The target is Carrier domain-containing protein.

Target sequence: MKNIDKLKKILIEIFKIENIDEITDEMGPNDIKDWDSLAHVELVNALEEEFEINLDVIDISRMYTIGDIKKILNKYEVEI

Starting binder: SNVSEEERQRAIRFFFAMMDEIGRIIAENPGKSQEEQRQLVAEAHERVAAEEGVIDEIKDSLLPLILELFDAEYNQ

Predicted complex (target, then binder):
Amino acid sequence: MKNIDKLKKILIEIFKIENIDEITDEMGPNDIKDWDSLAHVELVNALEEEFEINLDVIDISRMYTIGDIKKILNKYEVEI
Amino acid sequence: SNVSEEERQRAIRFFFAMMDEIGRIIAENPGKSQEEQRQLVAEAHERVAAEEGVIDEIKDSLLPLILELFDAEYNQ
Repeated sequence: MKNIDKLKKILIEIFKIENIDEITDEMGPNDIKDWDSLAHVELVNALEEEFEINLDVIDISRMYTIGDIKKILNKYEVEI
Repeated sequence: SNVSEEERQRAIRFFFAMMDEIGRIIAENPGKSQEEQRQLVAEAHERVAAEEGVIDEIKDSLLPLILELFDAEYNQ
């Protein structure tokens, strides 16, 4: 499974997304209804488990948009 | 290990609390300039960090991002 497909599965499950094709890189918690602080914790845990990485707290806080998530994963050598 | 995870959860709660504060400050201060409202956000940042138990290193590192997000929301 490609890394982008793994990321999409995580986003769908955590944010309860019905149509992943409508999600853009510019979207953040203000655009995705179920993206609250609890979901953010769950997102981080799922990313760390799936990609076998350890995100530092500053990077976790900087994950504001879907595009930010992709950029930070690339910083941790998870090619998206 | 539990201490590191607890600090992480505090930082996440702090960030989301500040998103709420940005929205509230903008909605409740329509007569104030962007610079005046930015100062209110900076003041809230100090207060909310203390309330959430966020250490100064994390608080200080996040301030530029919080102010950038305020500026973006204000100018929408």

All structures and binding effects described here are computed predictions, not measurements.

## Variant 1: L69Y

What happens when L69Y places tyrosine in the binder's helix 3?

The modelled interface deteriorates sharply, and the starting design remains the current lead. Leu69 rests against target Tyr64, whereas the variant has no reliably predicted binding position. The larger ring may not fit there.

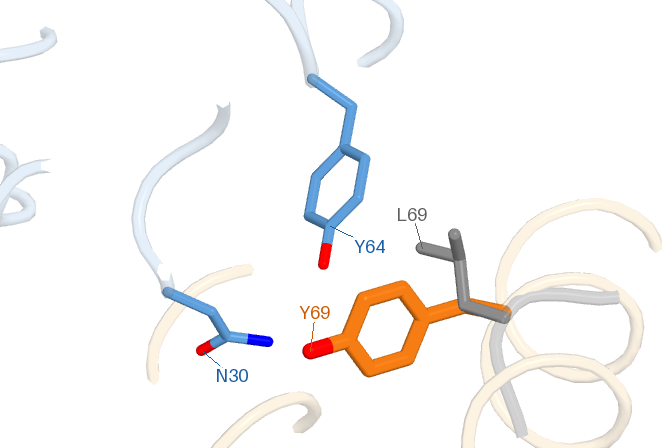
L69Y overlaid on the earlier pose, with the old side chain gray, the new one orange, and target Asn30 and Tyr64 blue. Only one of the repeated predictions is pictured each time, with dashes for its possible hydrogen bonds; the text goes by what most predictions agree on, which may be fewer bonds.

## Variant 2: F16N

How does F16N, in helix 1, fare?

It is computed to be highly unfavorable and is dropped. Phe16 nestles among target Pro29, Trp35, Asp36, Ser37 and His40. With asparagine the binder's placement is uncertain, probably because a small polar amide cannot replace that broad ring contact.

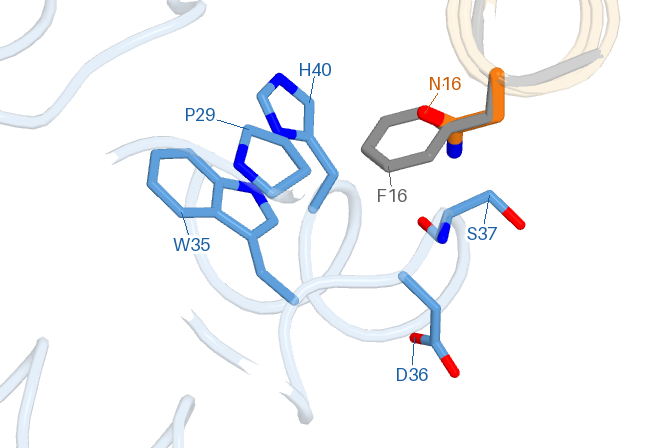
F16N on the earlier pose, with target Pro29, Trp35, Asp36, Ser37 and His40.

## Variant 3: L62I

What does L62I do in helix 3?

The modelled interface is essentially unchanged in quality, so leucine stays. Leu62 lies against target Ser61, while isoleucine only grazes target Ile58 and Ser61. Binder Gln9 gains contact with target Val41, perhaps offsetting the looser packing.

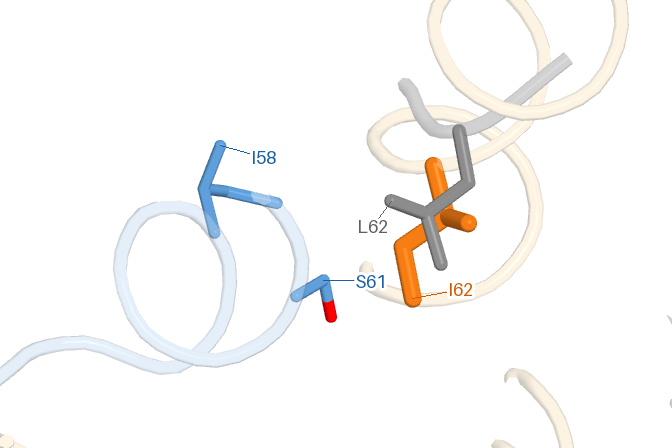
L62I beside target Ile58 and Ser61.

## Variant 4: F15M/D71E

What follows from pairing F15M in helix 1 with D71E in helix 3?

The modelled interface improves greatly, and this variant becomes the current lead. Phe15 contacts target Tyr64, whereas Met15 meets target Ser61. Neither Asp71 nor Glu71 makes a lasting target contact. Flexible methionine may settle more easily than a rigid ring, but neither substitution is tested alone, so the credit belongs to the pair.

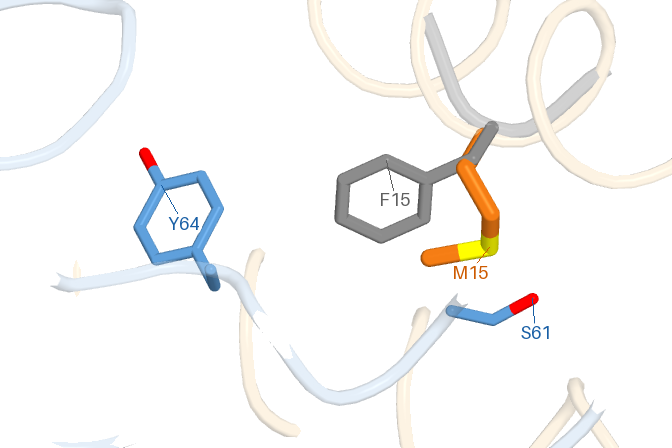
F15M with target Ser61 and Tyr64.

## Variant 5: M15L

How does helix 1 respond to M15L?

The change is computed to be strongly unfavorable, and Met15 is kept. Methionine touches target Ser61, but leucine yields no dependable complex. Since phenylalanine, methionine and leucine are all hydrophobic, shape and flexibility seem to matter here.

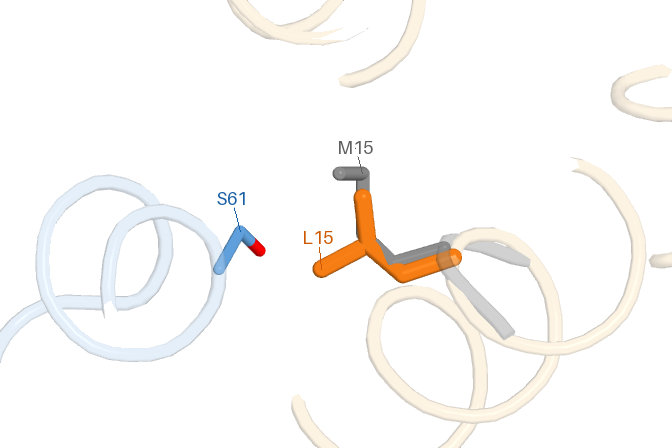
M15L on the earlier pose, beside target Ser61.

## Variant 6: F16N

What does F16N do now that Met15 and Glu71 are present?

Again the modelled interface deteriorates severely, so Phe16 stays. Its ring covers the patch around target Trp35 and His40, and with asparagine the binding arrangement is unresolved. The need for that packing appears to persist in the current lead.

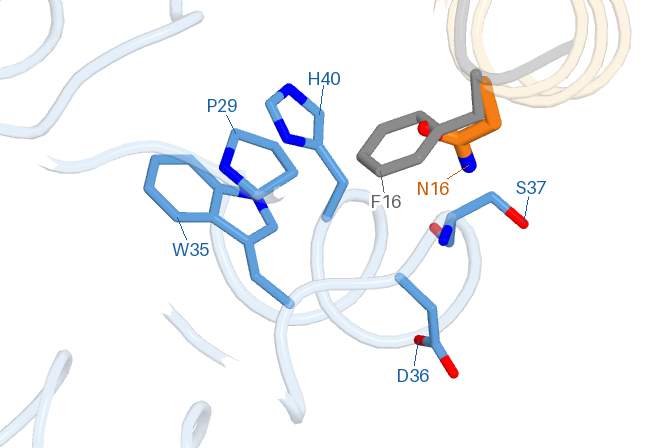
F16N on the earlier pose, among target Pro29, Trp35, Asp36, Ser37 and His40.

## Variant 7: I12Y

What is the effect of I12Y, one helical turn from binder Phe16?

It is computed to be very unfavorable and is set aside. Ile12 fits among target Ser37, His40, Val41 and Ile60, while the tyrosine variant cannot be placed reliably. A bulky ring plausibly overcrowds a site suited to a compact hydrophobic group.

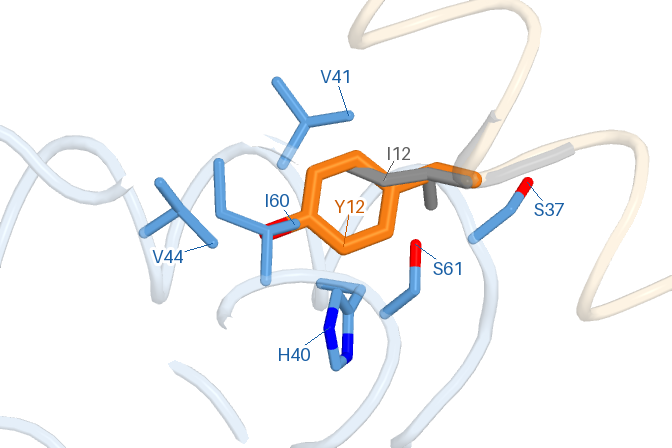
I12Y on the earlier pose, with target Ser37, His40, Val41, Val44, Ile60 and Ser61.

## Variant 8: A11S

What comes of adding a hydroxyl to helix 1 through A11S?

The modelled interface deteriorates greatly, and alanine is retained. Ala11 only brushes target Val57 and Ser61, yet serine leaves the pose uncertain. Such light contacts do not explain so large an effect, though serine's polarity or weaker helix preference might contribute.

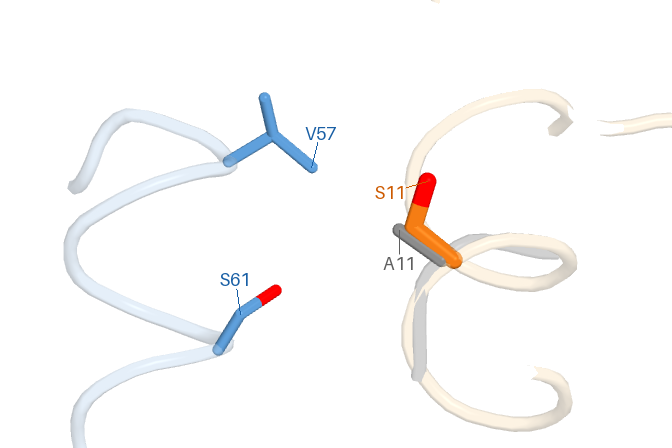
A11S on the earlier pose, near target Val57 and Ser61.

## Variant 9: F16R/D20E

How do F16R and D20E perform together in helix 1?

The pair is computed to be highly unfavorable, and neither is kept. In the current lead, Phe16 sits against target Trp35 and its neighbors, while Asp20 has no persistent partner. The variant has no trustworthy pose. Losing the ring is the likelier cause, given F16N, but the substitutions are not separated.

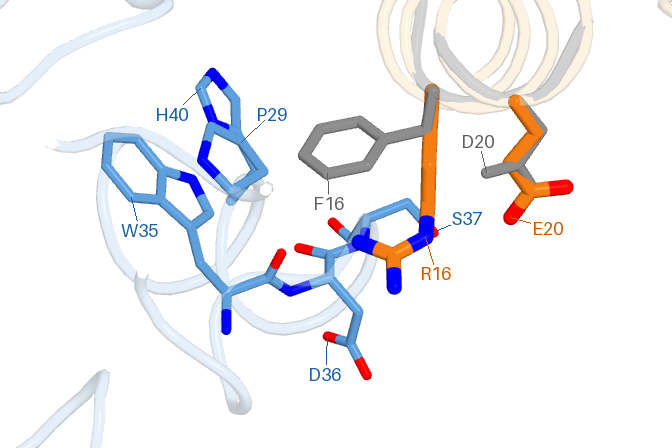
F16R/D20E on the earlier pose, with target Pro29, Trp35, Asp36, Ser37 and His40.

## Variant 10: R8Y

What does R8Y do early in helix 1?

The modelled interface deteriorates steeply, leaving the current lead in place. Arg8 forms a salt bridge with target Glu48 and leans on target Ile60. Tyr8 contacts target Val57 and Ile60 but has no positive charge, suggesting that packing cannot make up for the lost ion pair.

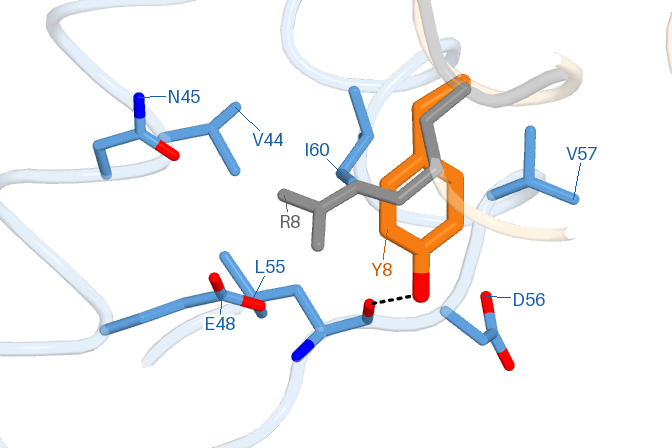
R8Y with target Val44, Asn45, Glu48, Leu55, Asp56, Val57 and Ile60.

## Variant 11: I58W

How does I58W in the binder's helix 3 compare?

It is computed to be unfavorable and is not adopted. Both isoleucine and tryptophan contact target Val57, so the larger ring gains no new partner. The contacts offer no clear reason for the decline.

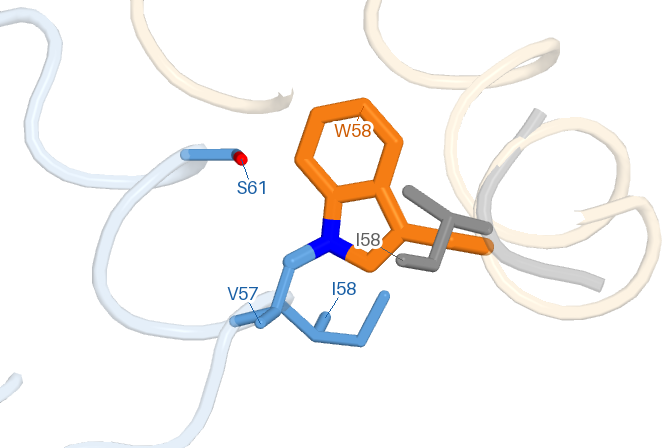
Binder I58W with target Val57, Ile58 and Ser61.

## Variant 12: F16D

What results when F16D puts an acid in helix 1?

The modelled interface deteriorates drastically, and Phe16 remains. No credible pose emerges with aspartate. It probably forfeits the ring's packing around target Pro29, Trp35 and His40, and its charge may also repel target Asp36.

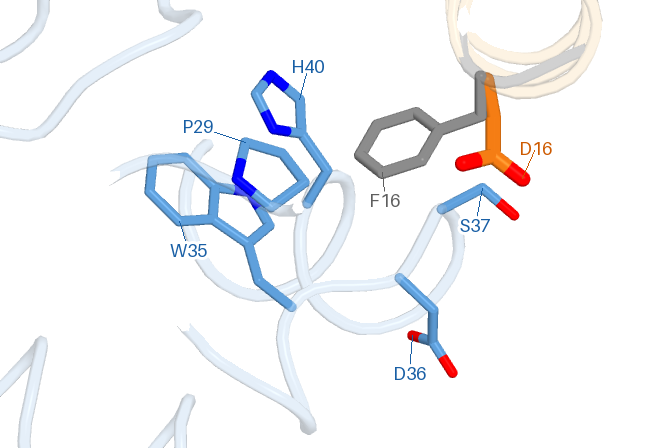
F16D on the earlier pose, with target Pro29, Trp35, Asp36, Ser37 and His40.

## Variant 13: I12M/F16Y

What happens when I12M/F16Y alters adjacent turns of helix 1?

The combination is computed to be strongly unfavorable and is discarded. Ile12 and Phe16 share target Ser37 and His40 as partners, and the variant's placement is unreliable. This shared surface may have little room for a longer chain or an added hydroxyl, but either substitution, or both, could be responsible.

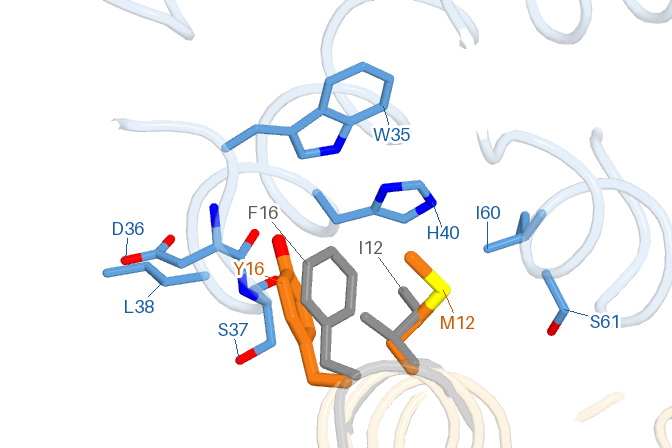
I12M/F16Y on the earlier pose, with target Trp35, Asp36, Ser37, Leu38, His40, Ile60 and Ser61.

## Variant 14: R8Y/I58V

How does R8Y in helix 1 fare alongside I58V in helix 3?

The modelled interface deteriorates sharply, so neither carries forward. Tyr8 hydrogen-bonds to target Asn45 and contacts target Val57 and Ile60, but lacks arginine's salt bridge to target Glu48. Binder Val58 touches target Val57, as isoleucine does. R8Y alone causes a large decline and could account for this one.

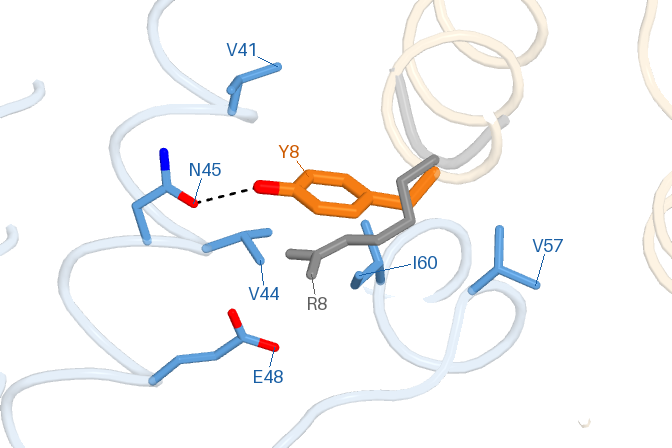
R8Y with target Val41, Val44, Asn45, Glu48, Val57 and Ile60.

## Variant 15: E5P

What does E5P do near the start of helix 1?

The modelled interface improves, and Pro5 joins the current lead. Neither glutamate nor proline holds a steady contact with the target, so contacts do not explain the gain. Proline often suits the first turn of a helix and may stabilize this one.

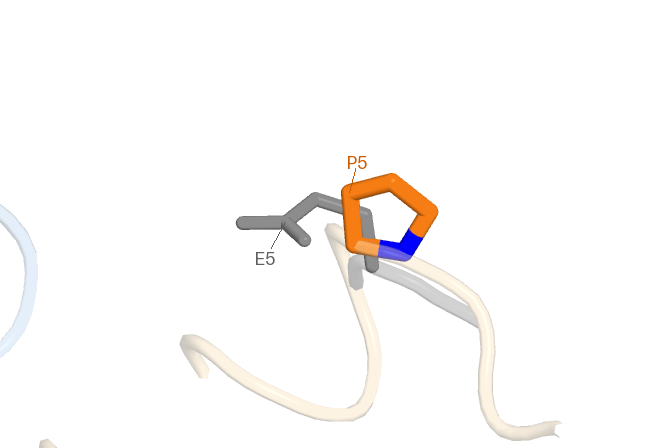
E5P, with no target residue close enough to draw.

## Variant 16: I12D

How does the binder respond to I12D in helix 1?

The substitution is computed to be very unfavorable, and Ile12 stays. Isoleucine's partners include the hydrophobic target residues Val41 and Ile60, while aspartate gives no dependable pose. Burying a charge there would likely be costly, since it must shed its surrounding water.

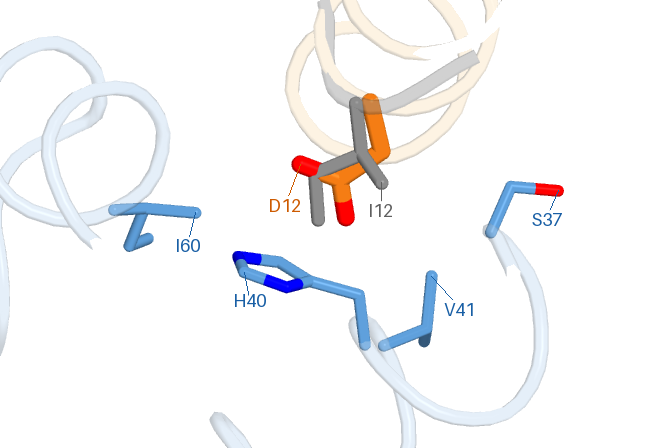
I12D on the earlier pose, with target Ser37, His40, Val41 and Ile60.

## Variant 17: L69V

What follows from L69V in helix 3?

The modelled interface deteriorates, so Leu69 is kept. Valine still reaches target Tyr64, but other contacts rearrange. Binder Leu62 moves from target Ile58 to target Ser61, which binder Leu65 no longer touches. Binder Ile58 gains contact with target Ile58, and binder Glu73 hydrogen-bonds to target Asn30. Together with L69Y, this suggests that leucine's intermediate size fits best.

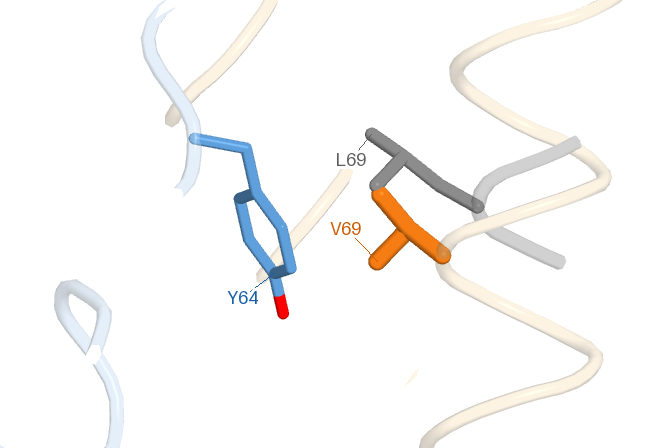
L69V beside target Tyr64.

## Variant 18: R8K

What is the effect of R8K in helix 1?

It is computed to be favorable, and Lys8 enters the current lead. Lysine preserves the salt bridge to target Glu48 and the contact with target Ile60. It trades arginine's hydrogen bond to target Asn45 for bonds to target Asn54 and the backbone of target Leu55.

Elsewhere, binder Met19 loses contact with target Tyr64, and binder Ser61 and Leu62 part from target Ile58. Lysine's compact charged tip may suit its polar partners well enough to outweigh those losses.

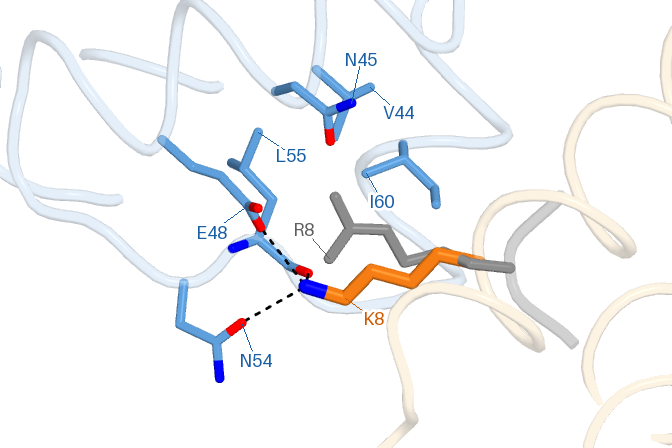
R8K with target Val44, Asn45, Glu48, Asn54, Leu55 and Ile60.

## Variant 19: F16R/D20E

What does F16R/D20E do with Pro5 and Lys8 also in helix 1?

The modelled interface deteriorates greatly, and the current lead stands. Where Phe16 fills the patch around target Trp35, Arg16 merely skims target Leu38. Binder position 20 still has no steady partner.

The binder also shifts. Its Lys8, Gln9 and Ile12 lose target Ile60, Val41 and Ser37, respectively. Its Lys8 and Ala11 now press against target Val57, and its Ser1 backbone hydrogen-bonds to target Asp56. This fits an anchoring role for Phe16, although D20E is never tested alone.

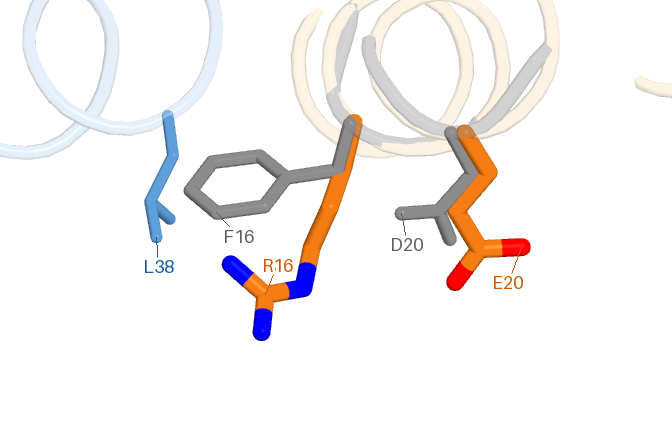
F16R/D20E near target Leu38, with the old binder overlaid on the new pose.

## What this target wants

The best design overall carries E5P/R8K/F15M/D71E. Its interface is confidently predicted and is computed to be far more favorable than that of the starting binder.

Final sequence: SNVSPEEKQRAIRFMFAMMDEIGRIIAENPGKSQEEQRQLVAEAHERVAAEEGVIDEIKDSLLPLILELFEAEYNQ

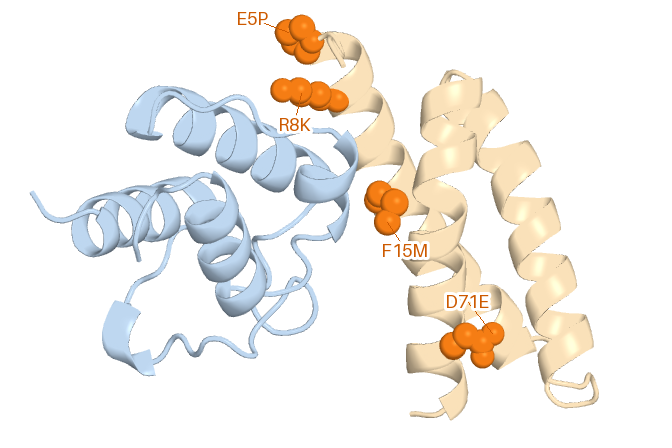
The final complex, with the target pale blue, the binder pale orange and the E5P/R8K/F15M/D71E side chains as orange spheres.

On helix 1, the predictions favor a positive charge at position 8, preferably lysine, to engage target Glu48, Asn54 and the Leu55 backbone. They favor compact, hydrophobic Ile12 against target Ser37, His40, Val41 and Ile60, and the Phe16 ring on the patch around target Trp35. Gln9 adds contact with target Val41, flexible Met15 meets target Ser61, and alanine is preferred to serine at binder position 11.

On helix 3, Leu65 lies against target Ser61 and Arg62, though no alternative is tested, and medium-sized Leu69 is favored beside target Tyr64. Away from the interface, Pro5 is predicted to help, while Glu71's own contribution is unknown.

The predictions argue against tyrosine at binder positions 8, 12 and 69, an acid at 12, and polar or charged replacements for Phe16. They also disfavor leucine at 15, tryptophan at 58 and valine at 69, which suggests that hydrophobic side chains must match this surface in shape as well as chemistry.